# Nanobody substitutions against a Nematocida OB domain-containing protein

The target is an OB domain-containing protein from Nematocida, possibly one domain of it: MILTLPSFLVRRIVRKGSLRELNGIKEIALTGKIIRRTRGTAILFDSFSGISIQTNHPMLQKEIDKSIENNYSVHVTCDVERIPKARLRVKSVRKCTFYEEMYRTIEAIEFWKKVQFQKQPK

The starting nanobody, numbered sequentially along its chain: QVQLVESGGGLVQPGGRLRLSCAASGFISSIYGMQWYRQSPGTERELVAAIVNDFDYTDYGDSVKGRFTISRDNAKTTVYLEMNSLKPEDTATYYCSAFARRGMYWGRGTQVTVSS

In silico complex, binder last:
């Protein structure tokens, strides 16, 4: 199951799964704009934060570079790698509108608010 | 809808400090988070800082981390950007934004100039 997450929740997963309900997540989706790529690392920004994503795949790097050059939003799916170091390995990249970016971000926030508020702290 | 009014910009010497304010009004209950962006002539707007409602979460652009602090009042109607150790490269128009149910809302911006 692929979960769409806003950047601030993704950072918690990458930084040792600081939210317990996010532990064990192996694959995620992100929306945002990629602002640059240097070798196998690209930086994706949404309205809240920037996230490093990784790819050595030439075709994905080409799609990323196209998005930077044309300044459009992307929908990205990644595997969550935790060993030896936490990384987000890109599986797919596609163009999306800023409207889709906003809608998916809002939908993800509303979903995770329910998850967080339904689980009372112990 | 949502209206945003920035204030607190000005001219300051390198190493100085400023505090920007952004007052939100209108349908503020629809706001999920608020941000500060900045833009210099000939560049794209860049995210400076963000604060997320309900998750008590903040984040910063790499170039300002450790020098800038985003915060908000208890009523969640005003967001602040405390700017310390200002550098000439911080010179920009600073925009407040709100990420809300109907989309992004933007203020008109306030100018910050860091120069001797």

All structures and binding effects described here are computer predictions, not laboratory measurements.

## V52W/Y57E/D59N/G103Y

What do three substitutions in CDR2 and one in CDR3 do to the starting design?

The modelled interaction gets stronger, and the pose shifts. Binder Val52 lay against target Phe8 and Phe48; Trp52 contacts Ser47, Phe48 and Ile109 and hydrogen-bonds to the Ser47 backbone. Binder Asp59 formed a salt bridge with target Arg11, whereas neutral Asn59 hydrogen-bonds to the backbone of target Asp46 and Ser47. The binder's Glu57 loses the tyrosine's contact with Phe8, and its Tyr103 only grazes the target. The four cannot be credited separately here, and together they become the working design.

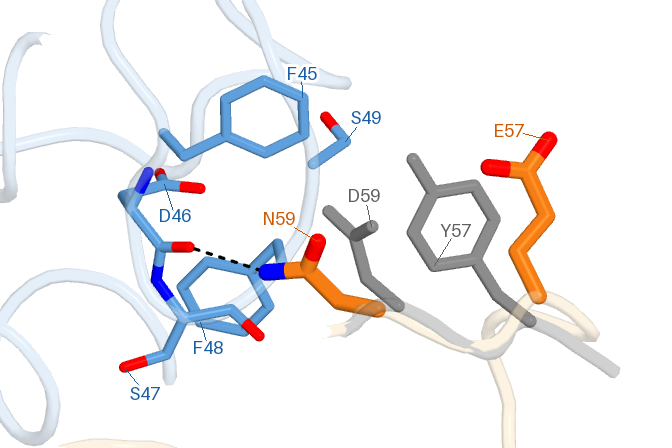
D59N and Y57E near target residues Phe45 to Ser49, with the old binder overlaid on the new pose, old side chains gray, new ones orange and target residues blue. Throughout, dashed lines are the polar contacts of just the one model drawn; some don't hold up in repeat predictions, and the text doesn't count them.

## W52M/F99P

How does the binder respond to methionine in CDR2 and proline in CDR3?

Computed binding goes down. Binder Met52 merely brushes target Ser47, without the tryptophan's hydrogen bond or broad packing. Binder Phe99 covered Thr105, Ile106 and Ile109 on a target helix, but Pro99 reaches only Ile109. Either loss could be responsible, and the working design stays.

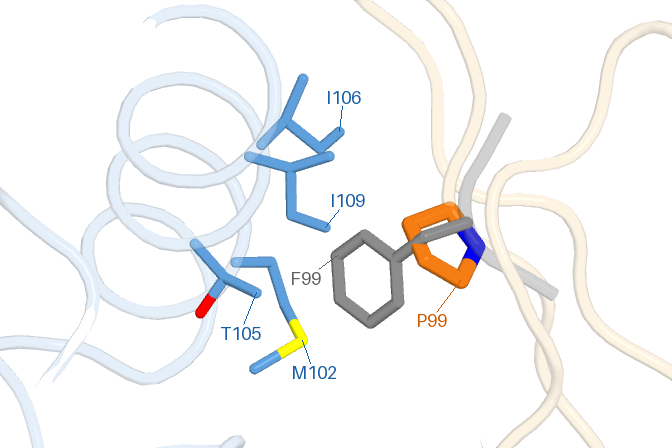
F99P beside target Met102, Thr105, Ile106 and Ile109.

## W52V/N59D

What happens when these CDR2 positions return to their starting residues?

The predicted loss is large, and no reliable pose emerges. Valine cannot replace binder Trp52's ring or its hydrogen bond to target Ser47. Aspartate lacks Asn59's side-chain donor and would put negative charge near target Asp46, though this pair cannot show whether that matters.

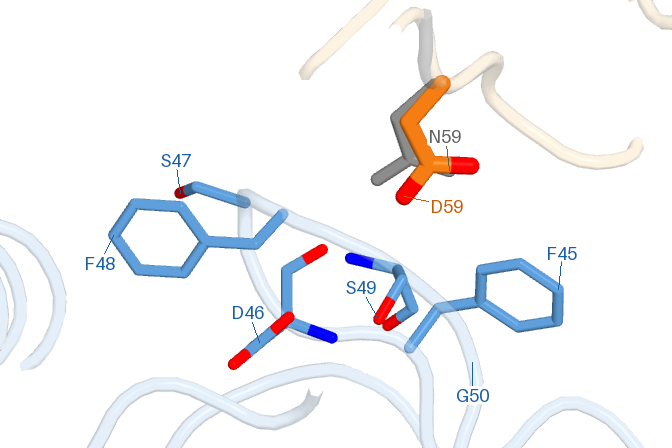
N59D near target Asp46, Ser47 and Phe48, overlaid on the earlier pose.

## D54W

How does tryptophan compare with aspartate at this CDR2 position?

The substitution is computed to be unfavorable. Binder Asp54 rested on target Trp112 and formed a salt bridge with Lys113. Trp54 keeps the Trp112 contact and adds Phe8, but loses the bridge. The extra packing apparently does not repay the lost charge pair or the added bulk, so Asp54 stays.

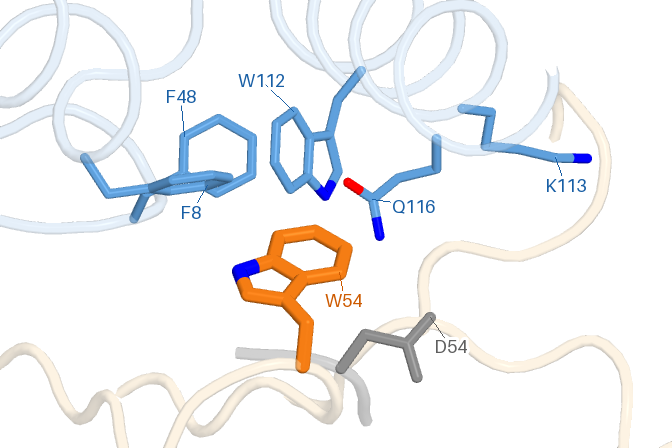
D54W beside target Phe8, Trp112 and Lys113.

## Y32W/M104F

What comes of tryptophan in CDR1 together with phenylalanine in CDR3?

The pair brings a predicted gain. Binder Trp32 keeps the tyrosine's contacts with target Ile109 and Lys113 and adds Trp112. Binder Phe104 extends from target Met102, which the methionine already touched, to Thr105 and Ile106. Both rings plausibly bury more of this helix's hydrophobic face, though their shares are unknown. Framework Glu46 also gains a salt bridge with target Lys33 and a hydrogen bond to Asn71. This mutant becomes the working design.

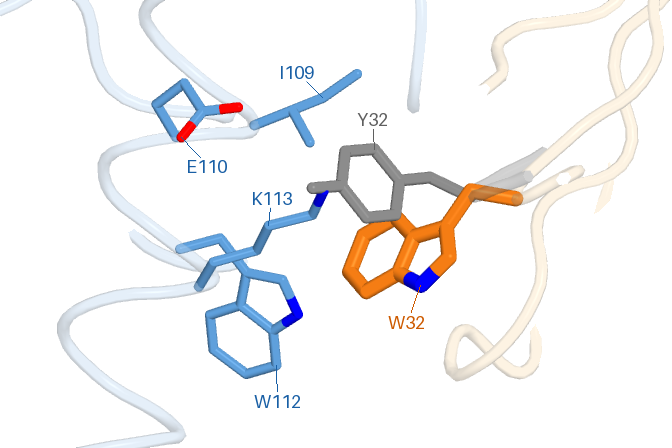
Y32W beside target Ile109, Trp112 and Lys113.

## E57L

What is the effect of exchanging a CDR2 glutamate for leucine?

Computed binding goes up. Binder Glu57 had come to form a salt bridge with target Arg11; Leu57 instead nestles against target Phe8 and Phe48. Covering these rings seems worth more than a charge pair that water can compete for, even though binder Phe55 loses contact with Phe48. Leu57 joins the working design.

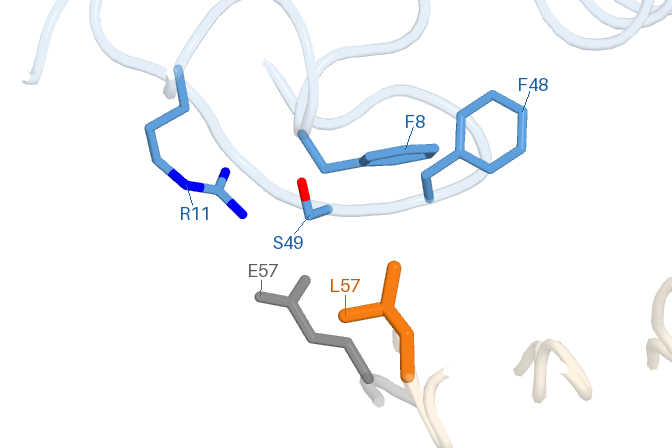
E57L among target Phe8, Arg11, Phe48 and Ser49.

## D54W/T58A/R101V/F104T

How does this mutant, spanning CDR2 and CDR3, fare?

The modelled interaction gets much weaker, with no dependable pose. Binder Asp54 and Thr58 had little target contact by now, and Arg101 bonded to target Lys113 through backbone. Thr104 removes the ring covering target Met102, Thr105 and Ile106, a plausible cost, but Trp54 was already computed to be unfavorable alone. The working design is unchanged.

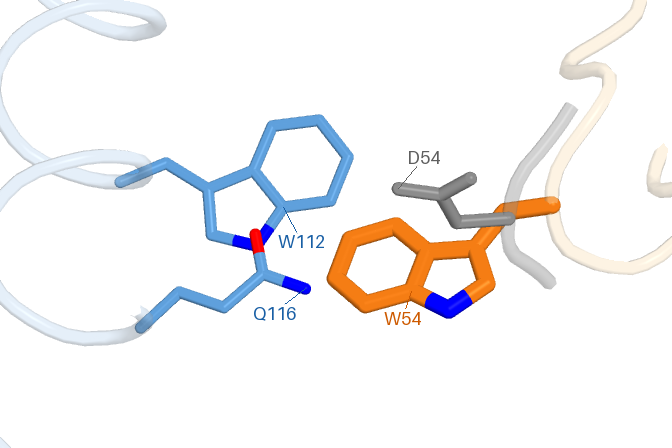
D54W near target Trp112 and Gln116, overlaid on the earlier pose.

## L57M/N59G/F99P/F104L

What follows from methionine and glycine in CDR2, with proline and leucine in CDR3?

Computed binding drops sharply, and the placement becomes uncertain. Binder Gly59 has no side chain to bond with the target's Asp46 and Ser47 backbone, and Met57 changes the fit against Phe8 and Phe48. Binder Pro99 and Leu104 remove the rings around target Ile106. No single cause can be picked out.

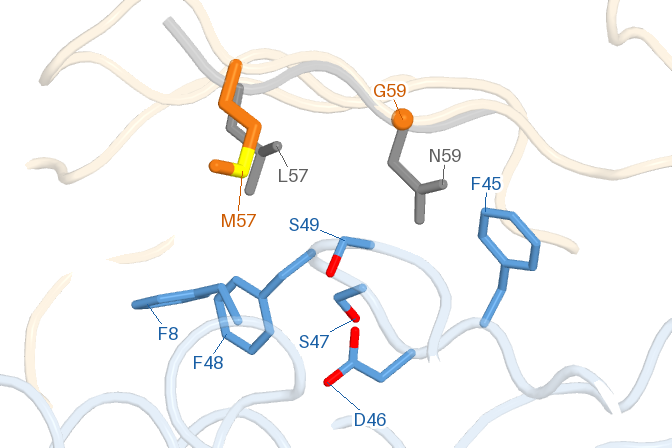
N59G and L57M near target Phe8, Asp46, Ser47 and Phe48, overlaid on the earlier pose.

## W32V/F55L

What happens when aromatic residues in CDR1 and CDR2 become aliphatic?

The change is computed to be strongly unfavorable, leaving no trustworthy pose. Binder Trp32 and Phe55 both leaned on target Trp112, and Trp32 also on Lys113. Valine and leucine remain hydrophobic, so reach or a flat ring probably matters at one or both positions.

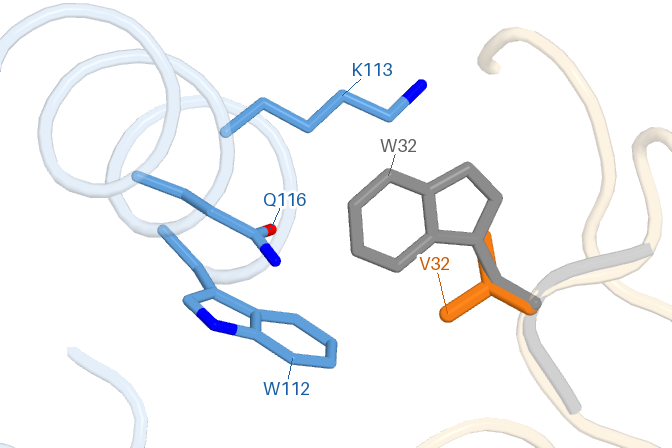
W32V near target Trp112, Lys113 and Gln116, overlaid on the earlier pose.

## A50H/N59F

How do rings at these two CDR2 positions affect the design?

A large predicted loss results, without a settled pose. Binder Ala50 just grazed target Ser47, so histidine may crowd that loop. Binder Phe59 cannot make the asparagine's hydrogen bonds to the same loop. Ala50 and Asn59 are kept.

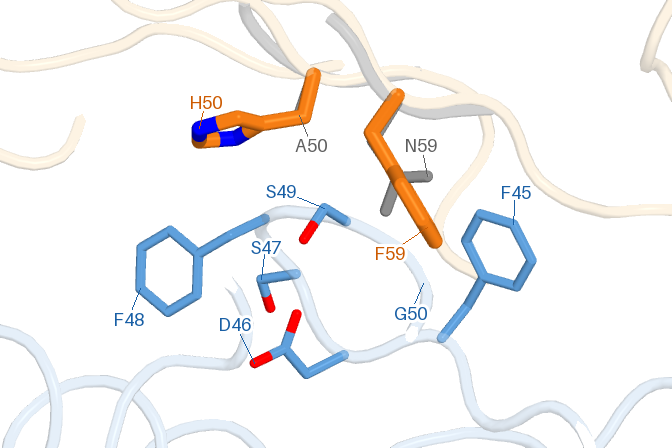
N59F and A50H near target residues Phe45 to Gly50, overlaid on the earlier pose.

## D54E/F55W

What does enlarging two neighboring CDR2 residues do while keeping their chemical character?

Computed binding falls steeply, and no convincing pose is found. Binder Asp54 had no stable target contact, while Phe55 sat against target Trp112. The larger side chains may not fit, but the contacts do not explain so big an effect.

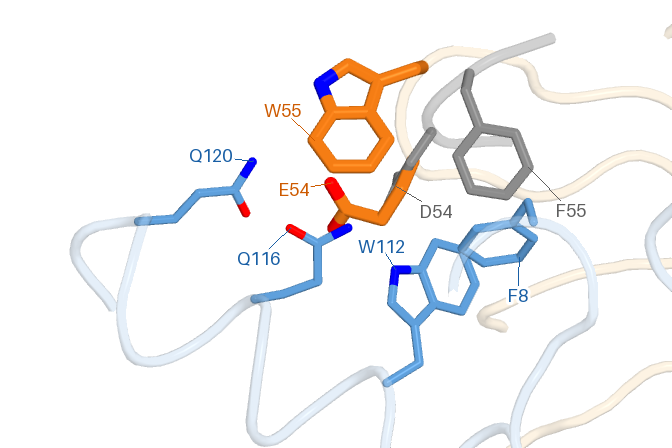
F55W and D54E near target Phe8, Trp112, Gln116 and Gln120.

## W32Y/W52V/L57Y/N59D

How does the design behave with these starting residues restored in CDR1 and CDR2?

The modelled interaction becomes far weaker and has no reliable geometry. The mutant replaces binder Trp32 on target Trp112, Leu57 on Phe8 and Phe48, and both Trp52 and Asn59 on the Ser47 loop. W52V/N59D already gave a large predicted loss, so this says little about the tyrosines.

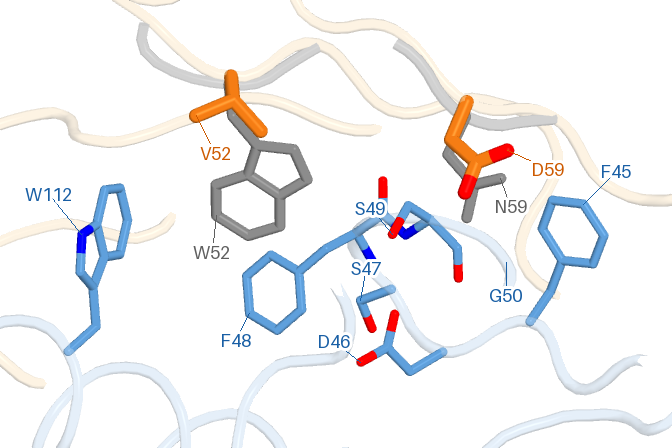
N59D and W52V near target Asp46, Ser47, Phe48 and Trp112, overlaid on the earlier pose.

## D54T/F55Y/F99L/R102K

What is the result of this set of CDR2 and CDR3 substitutions?

Computed binding stays about level. Binder Thr54 gains contact with target Phe8 and Trp112, hydrogen-bonding to the latter. Binder Tyr55 keeps Trp112 and adds a hydrogen bond to target Arg12, while Lys102 settles against Glu110. However, binder Leu99 holds Ile109 but not Ile106, and Arg101 loses its bond to target Lys113. These changes may cancel out, and the working design is retained.

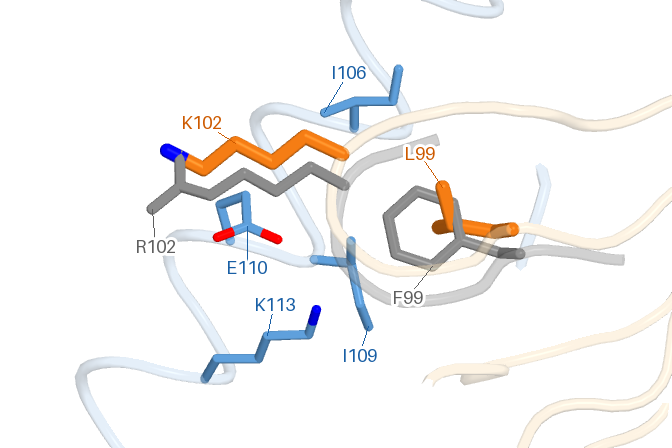
F99L and R102K beside target Ile106, Ile109, Glu110 and Lys113.

## L57Y

How does tyrosine compare with leucine at this CDR2 position?

It is computed to be highly unfavorable. Binder Leu57 fitted against target Phe8 and Phe48, whereas Tyr57 makes no lasting target contact. Tyrosine did touch Phe8 in the starting pose, so the present arrangement seems to need a more compact side chain. Leu57 stays.

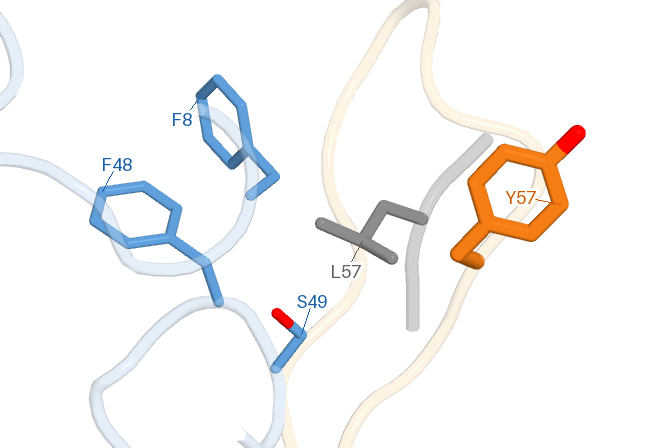
L57Y beside target Phe8, Phe48 and Ser49.

## W32I/W52N/D54S/F55L

What happens with smaller side chains across CDR1 and CDR2?

There is a heavy predicted loss and no credible pose. The binder gives up the Trp32 and Phe55 rings on target Trp112, and the Trp52 ring on Phe48 and Ile109. Asn52 can donate a hydrogen bond but is probably too short to do the tryptophan's job. Individual effects, including Ser54's, remain unresolved.

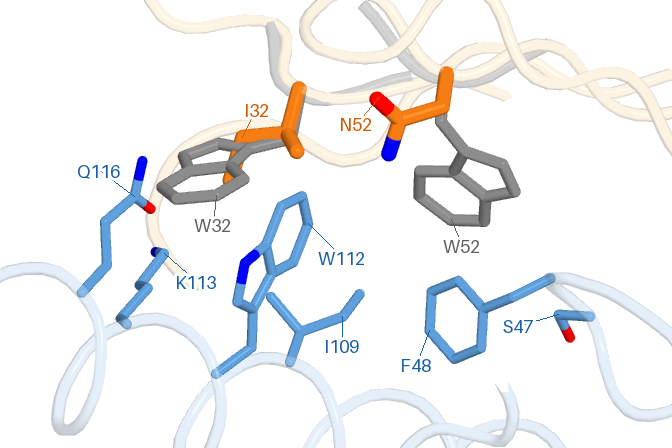
W52N and W32I near target Ser47, Phe48, Ile109 and Trp112, overlaid on the earlier pose.

## D54S/F55H/R101S/R102S

What do three serines and a histidine do in CDR2 and CDR3?

Computed binding goes far down, with no well-defined pose. Binder His55 offers target Trp112 a more polar ring. Losing binder Arg101, which bonded through backbone to target Lys113, and Arg102, which skimmed Ile106 and Glu110, may alter the loop's shape or its attraction to Glu110. The contacts leave the cause open.

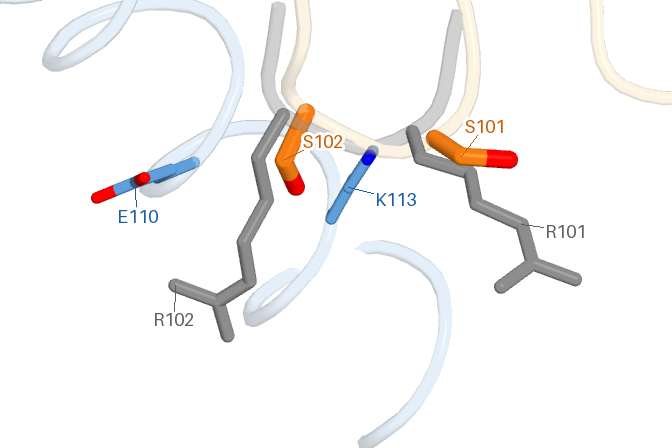
R102S and R101S near target Glu110 and Lys113, overlaid on the earlier pose.

## W52V

What does valine at this CDR2 position do on its own?

The modelled interaction gets drastically weaker, and no reliable pose remains. Binder Trp52 spanned target Ser47, Phe48 and Ile109 while hydrogen-bonding to the Ser47 backbone. Valine has neither the reach nor the donor. This substitution could by itself account for the predicted losses in both combinations containing W52V, so Asn59's separate importance is unproven.

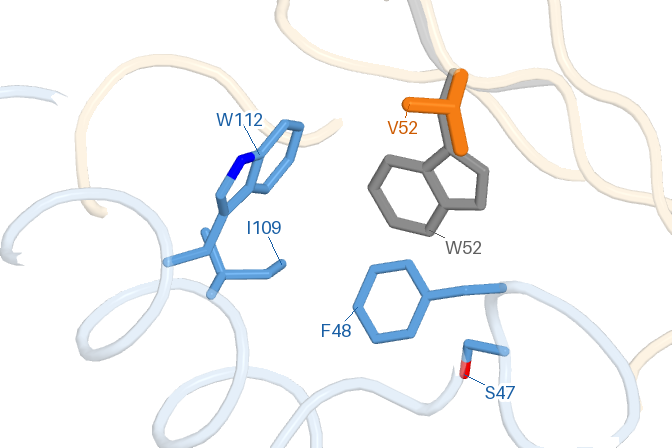
W52V near target Ser47, Phe48, Ile109 and Trp112, overlaid on the earlier pose.

## What the predictions favor

The best design is the working design established by E57L, carrying Y32W/V52W/Y57L/D59N/G103Y/M104F relative to the start. Its computed binding is far stronger than the starting nanobody's, and its interface is predicted with moderate confidence.

Its sequence is: QVQLVESGGGLVQPGGRLRLSCAASGFISSIWGMQWYRQSPGTERELVAAIWNDFDLTNYGDSVKGRFTISRDNAKTTVYLEMNSLKPEDTATYYCSAFARRYFYWGRGTQVTVSS

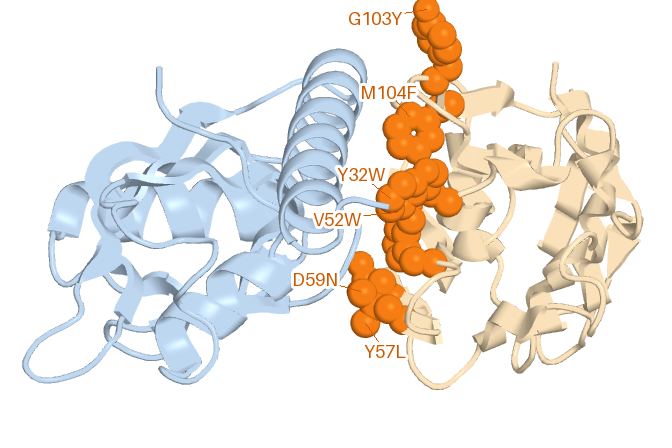
The whole final complex, with the target pale blue, the binder pale orange and side chains that differ from the start as orange spheres.

The predictions favor a binder that grips the target's Asp46 to Phe48 loop while covering the helix from Phe98 to Lys113. The clearest preferences are tryptophan at binder position 52, bridging loop and helix, and leucine at 57, against target Phe8 and Phe48.

Evidence from combined substitutions also favors neutral, hydrogen-bonding Asn59 at the loop backbone, aromatic residues at binder positions 32 and 55 against target Trp112, and Phe104 over target Met102, Thr105 and Ile106. Binder position 99 suits a sizeable hydrophobic residue on target Ile109. Framework Tyr37 and Trp106 cover target Phe98 and Met102, and framework Glu46 pairs with target Lys33, although these were never varied.

The predictions argue against valine at binder position 52, tyrosine or glutamate in place of Leu57, and tryptophan at 54. More tentatively, they disfavor proline at 99, crowding the Ser47 loop and removing several interface rings at once.